# Side-chain changes in a helical minibinder against a fibroblast growth factor

The target was a vertebrate fibroblast growth factor, a member of a family of signalling proteins. Its site combined a helical segment near the N-terminus with a neighbouring surface of strands and loops, where hydrophobic side chains lay among polar and charged ones.

Target sequence: MTERDFTAFALLSSTTDNRDTKHNSLIKLHCRNGGFHLRILPSGTVDASRQDNDINTLLKVKAVKAGVVAIRGHETGLYLAMDKCGRLYGTAVLNEECFFIEKMEENHYNTYRSQRYQDNGDWFVGIRKNGRTKDGSRTHKGQNAVYFLPIPVDGSVQ

Starting binder, with 81 residues and three helices: SFPKILRQATRNLKVAVIRNPGKHEEIVDQLLRLVEIARKFLKSLFKTAKEKGVEISPEEKRRLEKAVKNAEDTYRELKNQ

In silico complex, binder last:
Amino acid sequence: MTERDFTAFALLSSTTDNRDTKHNSLIKLHCRNGGFHLRILPSGTVDASRQDNDINTLLKVKAVKAGVVAIRGHETGLYLAMDKCGRLYGTAVLNEECFFIEKMEENHYNTYRSQRYQDNGDWFVGIRKNGRTKDGSRTHKGQNAVYFLPIPVDGSVQ
Amino acid sequence: SFPKILRQATRNLKVAVIRNPGKHEEIVDQLLRLVEIARKFLKSLFKTAKEKGVEISPEEKRRLEKAVKNAEDTYRELKNQ
């Protein structure tokens, strides 16, 4: 078997939902914990939802620089942010607290950790098993709470 | 590269499972086939390298094998859901 044969099979295997999308693609962030999707409410509250049609789970991810992203609620225009206590909130004003280091981990999930507060340790975006957010100061790599899968919501983008 | 392609294909099948809950078993079967093909590719690669006297460094061998193991672990995770 050649690398060309493997590549052809891998591409065919993945074409049903494959999208190599632009940075502005509309997505949901599906957490490994409980199948919750990260949600940014109009109030600025950040929580999670399993409801399939919840418009506040629709997000856009924008690259700020290599490996660093800002995450914006599509409906509200609010950016996901982490404060100095490690708590997640939504804000209309893009600031340093809105920048997250995005990494694709070996388990094929992404993690998002605060760039602003990286000197305090690895403060991840996290959703607990009950659907509430987890304070970044209480997160670590290895917890199911910190693993997210970006799910495209525009099925016509292929 | 083989690890990058396998990682992306595995990720795509995870996404497909989430987007198509009614096709869970079908997509998990497709992931198993991907893992089986990836194993075959590595066996063929190592066999050809040996036959031609081409050395694959221990570090590169570990990287290739780990990529397949990570795909296998994802298969097991999804199979048990």

Every complex described here was modelled and every binding outcome predicted from those models, with nothing measured. Each round was compared with the reference, the best design up to that point, and changes were carried forward only where stated.

## The target's N-terminal helix and the edges of the site

Round 1 combined Leu13→Pro, Gln30→Ser and Asn70→Asp in the binder and gave a large predicted loss. Leu13 and Gln30 had only grazed target Ser13, while Asn70 had lain lightly against target Glu106 and His108. The variant could not be placed reliably on the target. Proline, which interrupts backbone hydrogen bonding, may have distorted helix 1, but the changes were not tested separately.

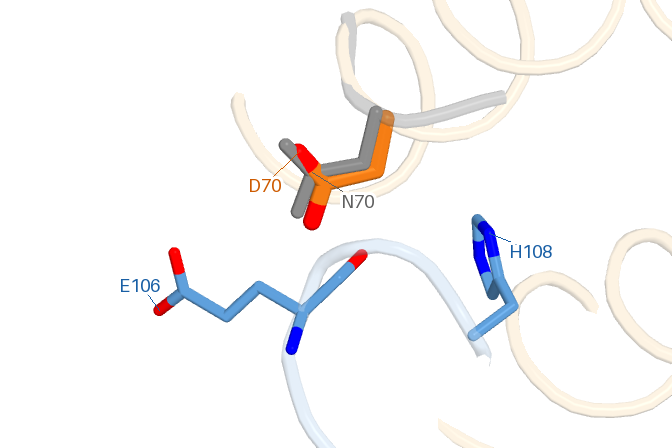
Asn70→Asp overlaid on the reference pose, with the old side chain in gray, the new one in orange, and target Glu106 and His108 in blue. Each close-up shows one of several predicted models, with close polar atoms joined by dashes; some don't hold up in repeat predictions, and the text doesn't count them.

In round 2, Arg19→Lys left predicted binding essentially unchanged. The arginine had formed a salt bridge with target Asp17, a hydrogen bond to the backbone of target Pro152 and a contact with target Ile151. Lysine kept only the last, suggesting that the polar contacts added little net benefit.

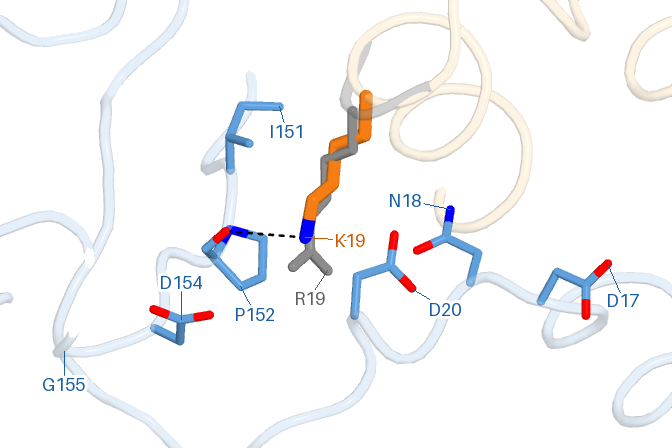
Arg19→Lys beside target Asp17, Ile151 and Pro152.

Ala38→Gln, in round 3, brought a large predicted loss. This helix 2 alanine had just reached target Phe6, and with glutamine no dependable binding arrangement emerged. A longer, polar side chain probably could not be accommodated beside the aromatic ring.

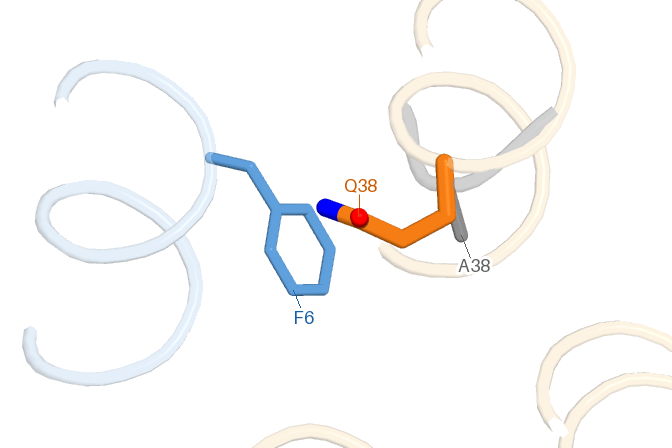
Ala38→Gln overlaid on the reference pose, with target Phe6.

Round 4 introduced Arg7→His, Val17→Pro and Thr74→Glu, for a large predicted loss. Arg7 had rested against target Met104 and His108, Thr74 had hydrogen-bonded to that histidine, and Val17 had made no consistent target contact. The variant's position on the target was uncertain. Either a proline within helix 1 or removal of the threonine hydroxyl could have contributed, although no change was isolated.

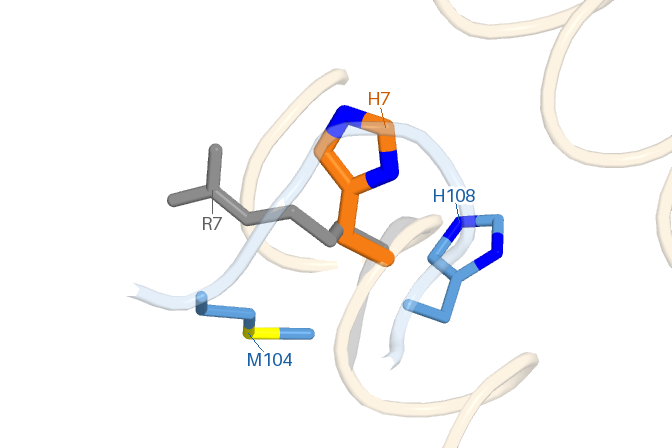
Arg7→His overlaid on the reference pose, with target Met104 and His108.

In round 5, Gln30→Leu produced a predicted gain and entered the reference. Glutamine had brushed target Ser13, whereas leucine had no persistent target partner; elsewhere, binder Lys14 gained a contact with target Leu149. These contacts did not clearly explain the result. Leucine favours helices and may have stabilised the binder itself.

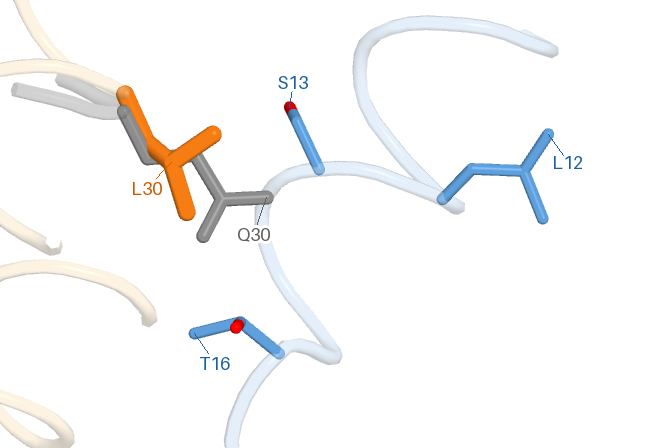
Gln30→Leu with target Leu12, Ser13 and Thr16.

Round 6 tested Arg33→Pro, and the predicted loss was large. Arginine had lain against target Phe9, a contact that proline did not maintain. The binder shifted, losing the hydrogen bonds from its Arg11 to the target His108 backbone and from its Glu77 to target Tyr109. Such distant effects were consistent with proline distorting helix 2.

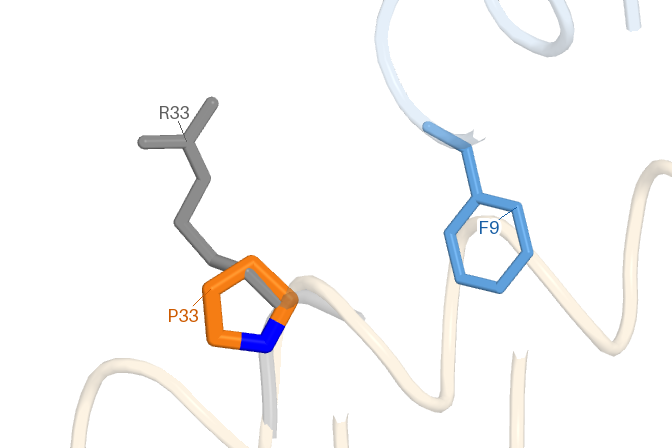
Arg33→Pro with target Phe9.

## Binder helix 1 and the target's strands

Round 7, Lys14→Met, yielded a large predicted gain and was carried forward. Lysine had contacted target Tyr109 and Leu149 and hydrogen-bonded to the backbone of target Asn107. Methionine gave up that bond, kept both other contacts and added target His108. Its flexible, uncharged side chain probably suited this largely aromatic and aliphatic patch, filling it without the cost of partly burying a charge.

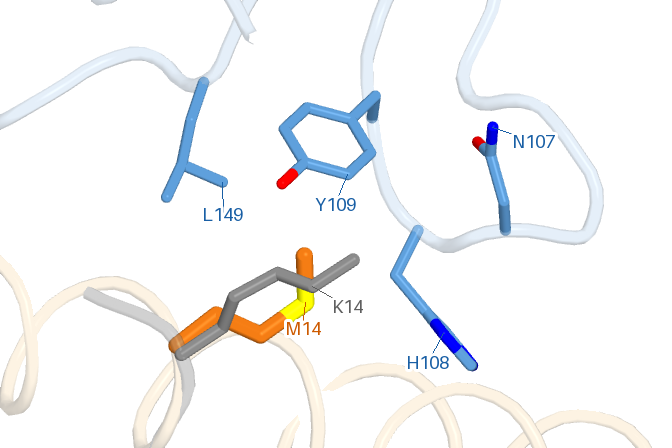
Lys14→Met among target Asn107, His108, Tyr109 and Leu149.

Round 8 applied Arg19→Lys to the new reference, with no appreciable predicted difference. Arginine had paired with target Asp17 but also sat near the target's own positively charged Arg19. Lysine retained the contact with target Ile151 and hydrogen-bonded to the target Pro152 backbone. The lost attraction may have been offset by this bond and by reduced repulsion.

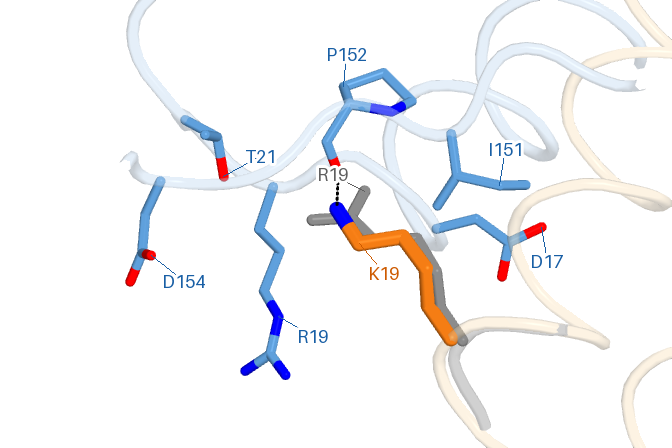
Binder Arg19→Lys with target Asp17, Arg19, Ile151 and Pro152.

Val15→Trp followed in round 9 and resulted in a large predicted loss. Valine had sat against target Leu149 and Ile151. Tryptophan kept both, reached target Pro152 and hydrogen-bonded to the target Pro150 backbone, while binder Arg19 lost its salt bridge to target Asp17. That bridge had appeared dispensable in earlier rounds, so poor accommodation of the bulky ring seemed the likelier cause, despite its added contacts.

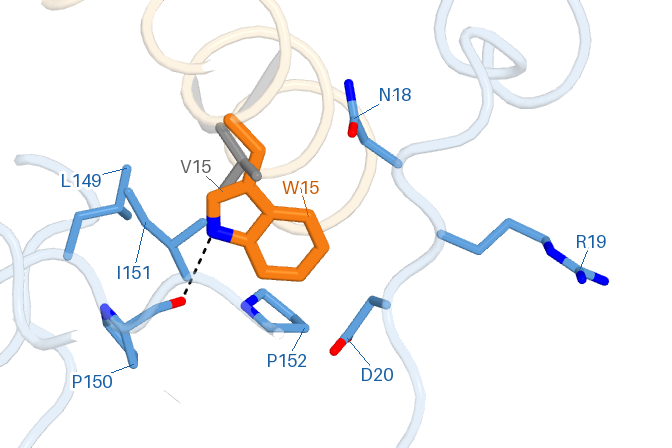
Val15→Trp with target Leu149, Pro150, Ile151 and Pro152.

## The phenylalanine patch and the strand surface

In round 10, Phe2→Trp, Arg33→Tyr and Leu34→Trp together gave a large predicted loss. Trp2 still met target Phe6 but lacked the earlier backbone hydrogen bond to target Glu3, and Tyr33 lost arginine's marginal contact with target Phe9. Trp34 retained target Phe6 and Phe9 but no longer reached Ala10. The larger rings may have disturbed the fit along the target helix, though their individual effects remained unresolved.

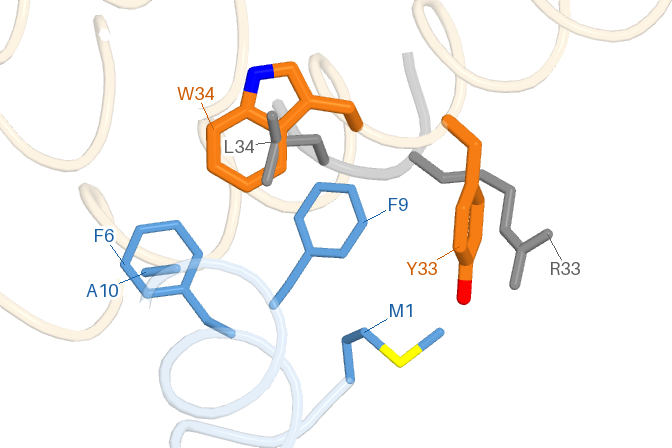
Leu34→Trp and Arg33→Tyr with target Met1, Phe6, Phe9 and Ala10.

Round 11 combined Arg7→His, Ile18→Val and Arg19→Lys for a predicted gain, and all three entered the reference. His7 kept target His108 but released Met104, while Val18 preserved isoleucine's contacts with target His30 and Ile151. Lys19 again exchanged the salt bridge for a hydrogen bond to the target Pro152 backbone. Because that change had been neutral alone, the benefit probably involved the other two or the combination, but the contacts did not show how.

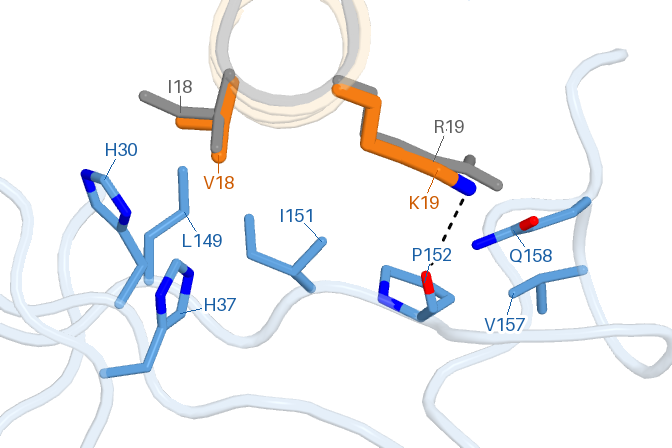
Arg19→Lys and Ile18→Val with target His30, Leu149, Ile151 and Pro152.

## Around target His108 and the N-terminal segment

Thr74→Gln, in round 12, led to a predicted loss. Threonine on helix 3 had hydrogen-bonded to target His108, whereas glutamine only skimmed target Asn107, His108 and Tyr109. Binder Asn70 also lost contact with target Glu106, and binder Glu77 its hydrogen bond to target Tyr109. The compact threonine probably let helix 3 sit where all of these interactions could form.

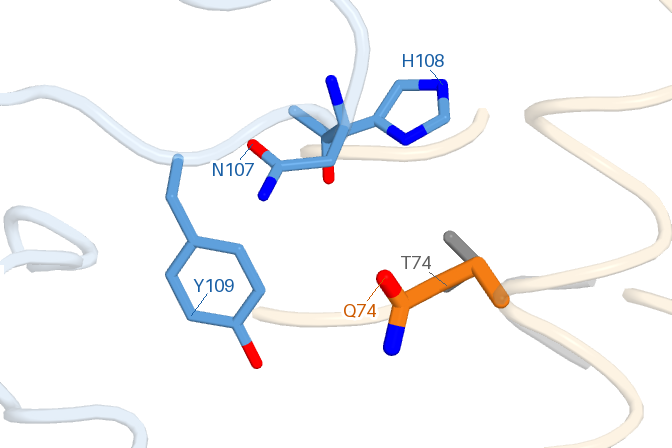
Thr74→Gln with target Asn107, His108 and Tyr109.

With Ser44→Trp in round 13, predicted binding stayed about level. Serine had made slight contact with target Met1, and tryptophan found no lasting partner. The position appeared peripheral enough to accept a large side chain without benefiting from it.

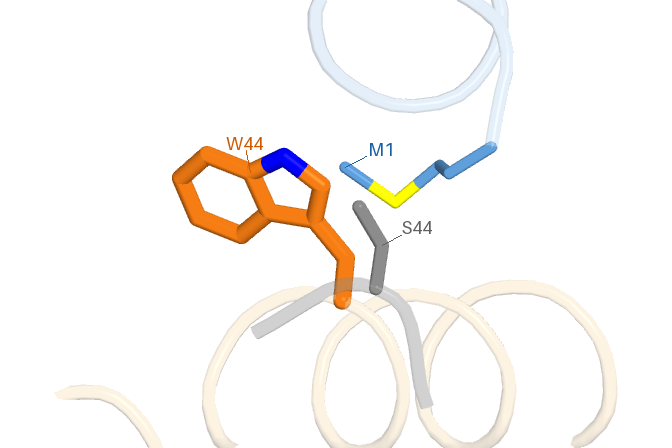
Ser44→Trp with target Met1.

Round 14 made the changes Arg11→Lys, Ile37→Thr and Thr74→His, and a large predicted loss followed. Lys11 kept the hydrogen bond to target Asn110 and touched Leu149, but lost arginine's packing against target Met104 and His108 and its bond to the His108 backbone. Thr37 retained target Met1 and Phe9 and added Phe6, placing a hydroxyl in hydrophobic surroundings. His74 bonded to target His108 and the Asn107 backbone, yet the same neighbouring helix 3 contacts disappeared as with glutamine. Any of the three could have contributed.

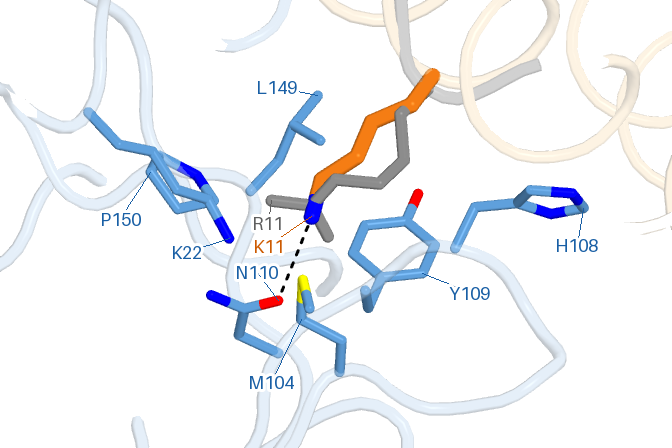
Arg11→Lys with target Met104, His108, Asn110 and Leu149.

In round 15, Met14→Tyr, Leu34→Met and Ser44→Ile produced a large predicted loss. Tyr14 kept target Tyr109 and Leu149, added a hydrogen bond to the former, and exchanged target His108 for His30. Met34 contacted target Phe9 as leucine had, and Ile44 lost serine's faint contact with target Met1. The rigid tyrosine may have fitted less well than methionine, but this round could not single it out.

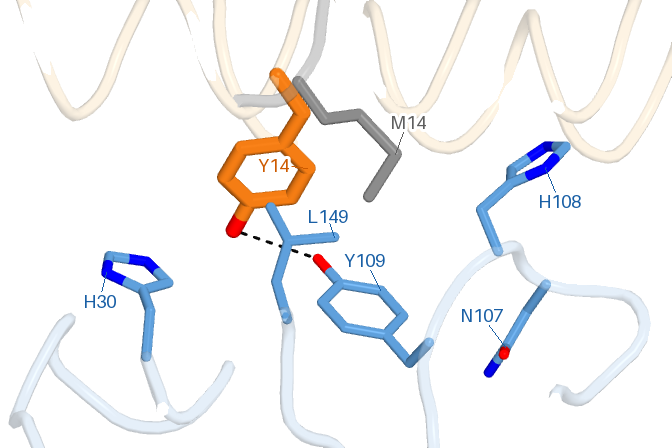
Met14→Tyr with target His30, His108, Tyr109 and Leu149.

Round 16, Ala9→Gly, was predicted to be roughly neutral. Alanine had lightly touched target Ser13, and glycine was similarly marginal against target Ala10, suggesting that the methyl group contributed little.

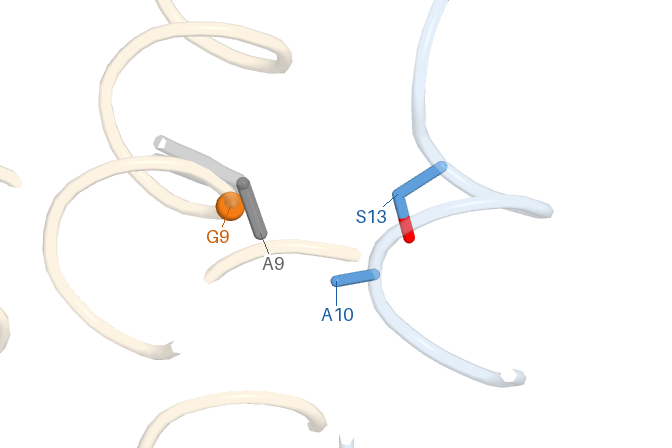
Ala9→Gly with target Ala10 and Ser13.

## The whole interface

The best design overall was the reference established in round 11. It carried Arg7→His, Lys14→Met, Ile18→Val, Arg19→Lys and Gln30→Leu, had a confidently modelled interface and showed a large predicted gain over the start.

Final sequence: SFPKILHQATRNLMVAVVKNPGKHEEIVDLLLRLVEIARKFLKSLFKTAKEKGVEISPEEKRRLEKAVKNAEDTYRELKNQ

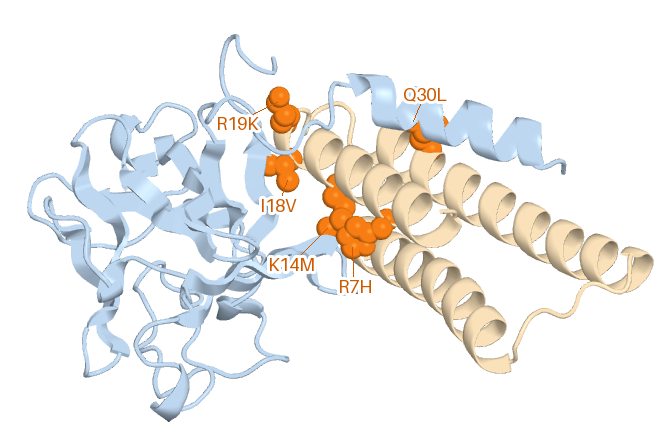
The final complex, with the target in pale blue, the binder in pale orange and side chains that differ from the start as orange spheres.

The predictions favoured a binder whose helix 1 laid moderately sized hydrophobic side chains across the target's strands: Met14 against target His108, Tyr109 and Leu149, and Val15 and Val18 around target Ile151. Binder Arg11 added hydrogen bonds to target Asn110 and the His108 backbone, although it was never changed alone. A second hydrophobic group, binder Phe2, Ile5, Leu34, Ile37 and Phe41, covered target Phe6 and Phe9, with the small Ala38 preferred to glutamine. On helix 3, the favoured arrangement paired the short, polar Thr74 with target His108, flanked by salt bridges from binder Lys66 to target Glu106 and binder Glu77 to target Arg32.

Leucine was preferred at binder position 30, just outside the interface, while positions 9, 19 and 44 tolerated the single changes tried. The predictions disfavoured proline within helices, lysine's charge at position 14, and the larger side chains tried at positions 15, 38 and 74, even when they added contacts.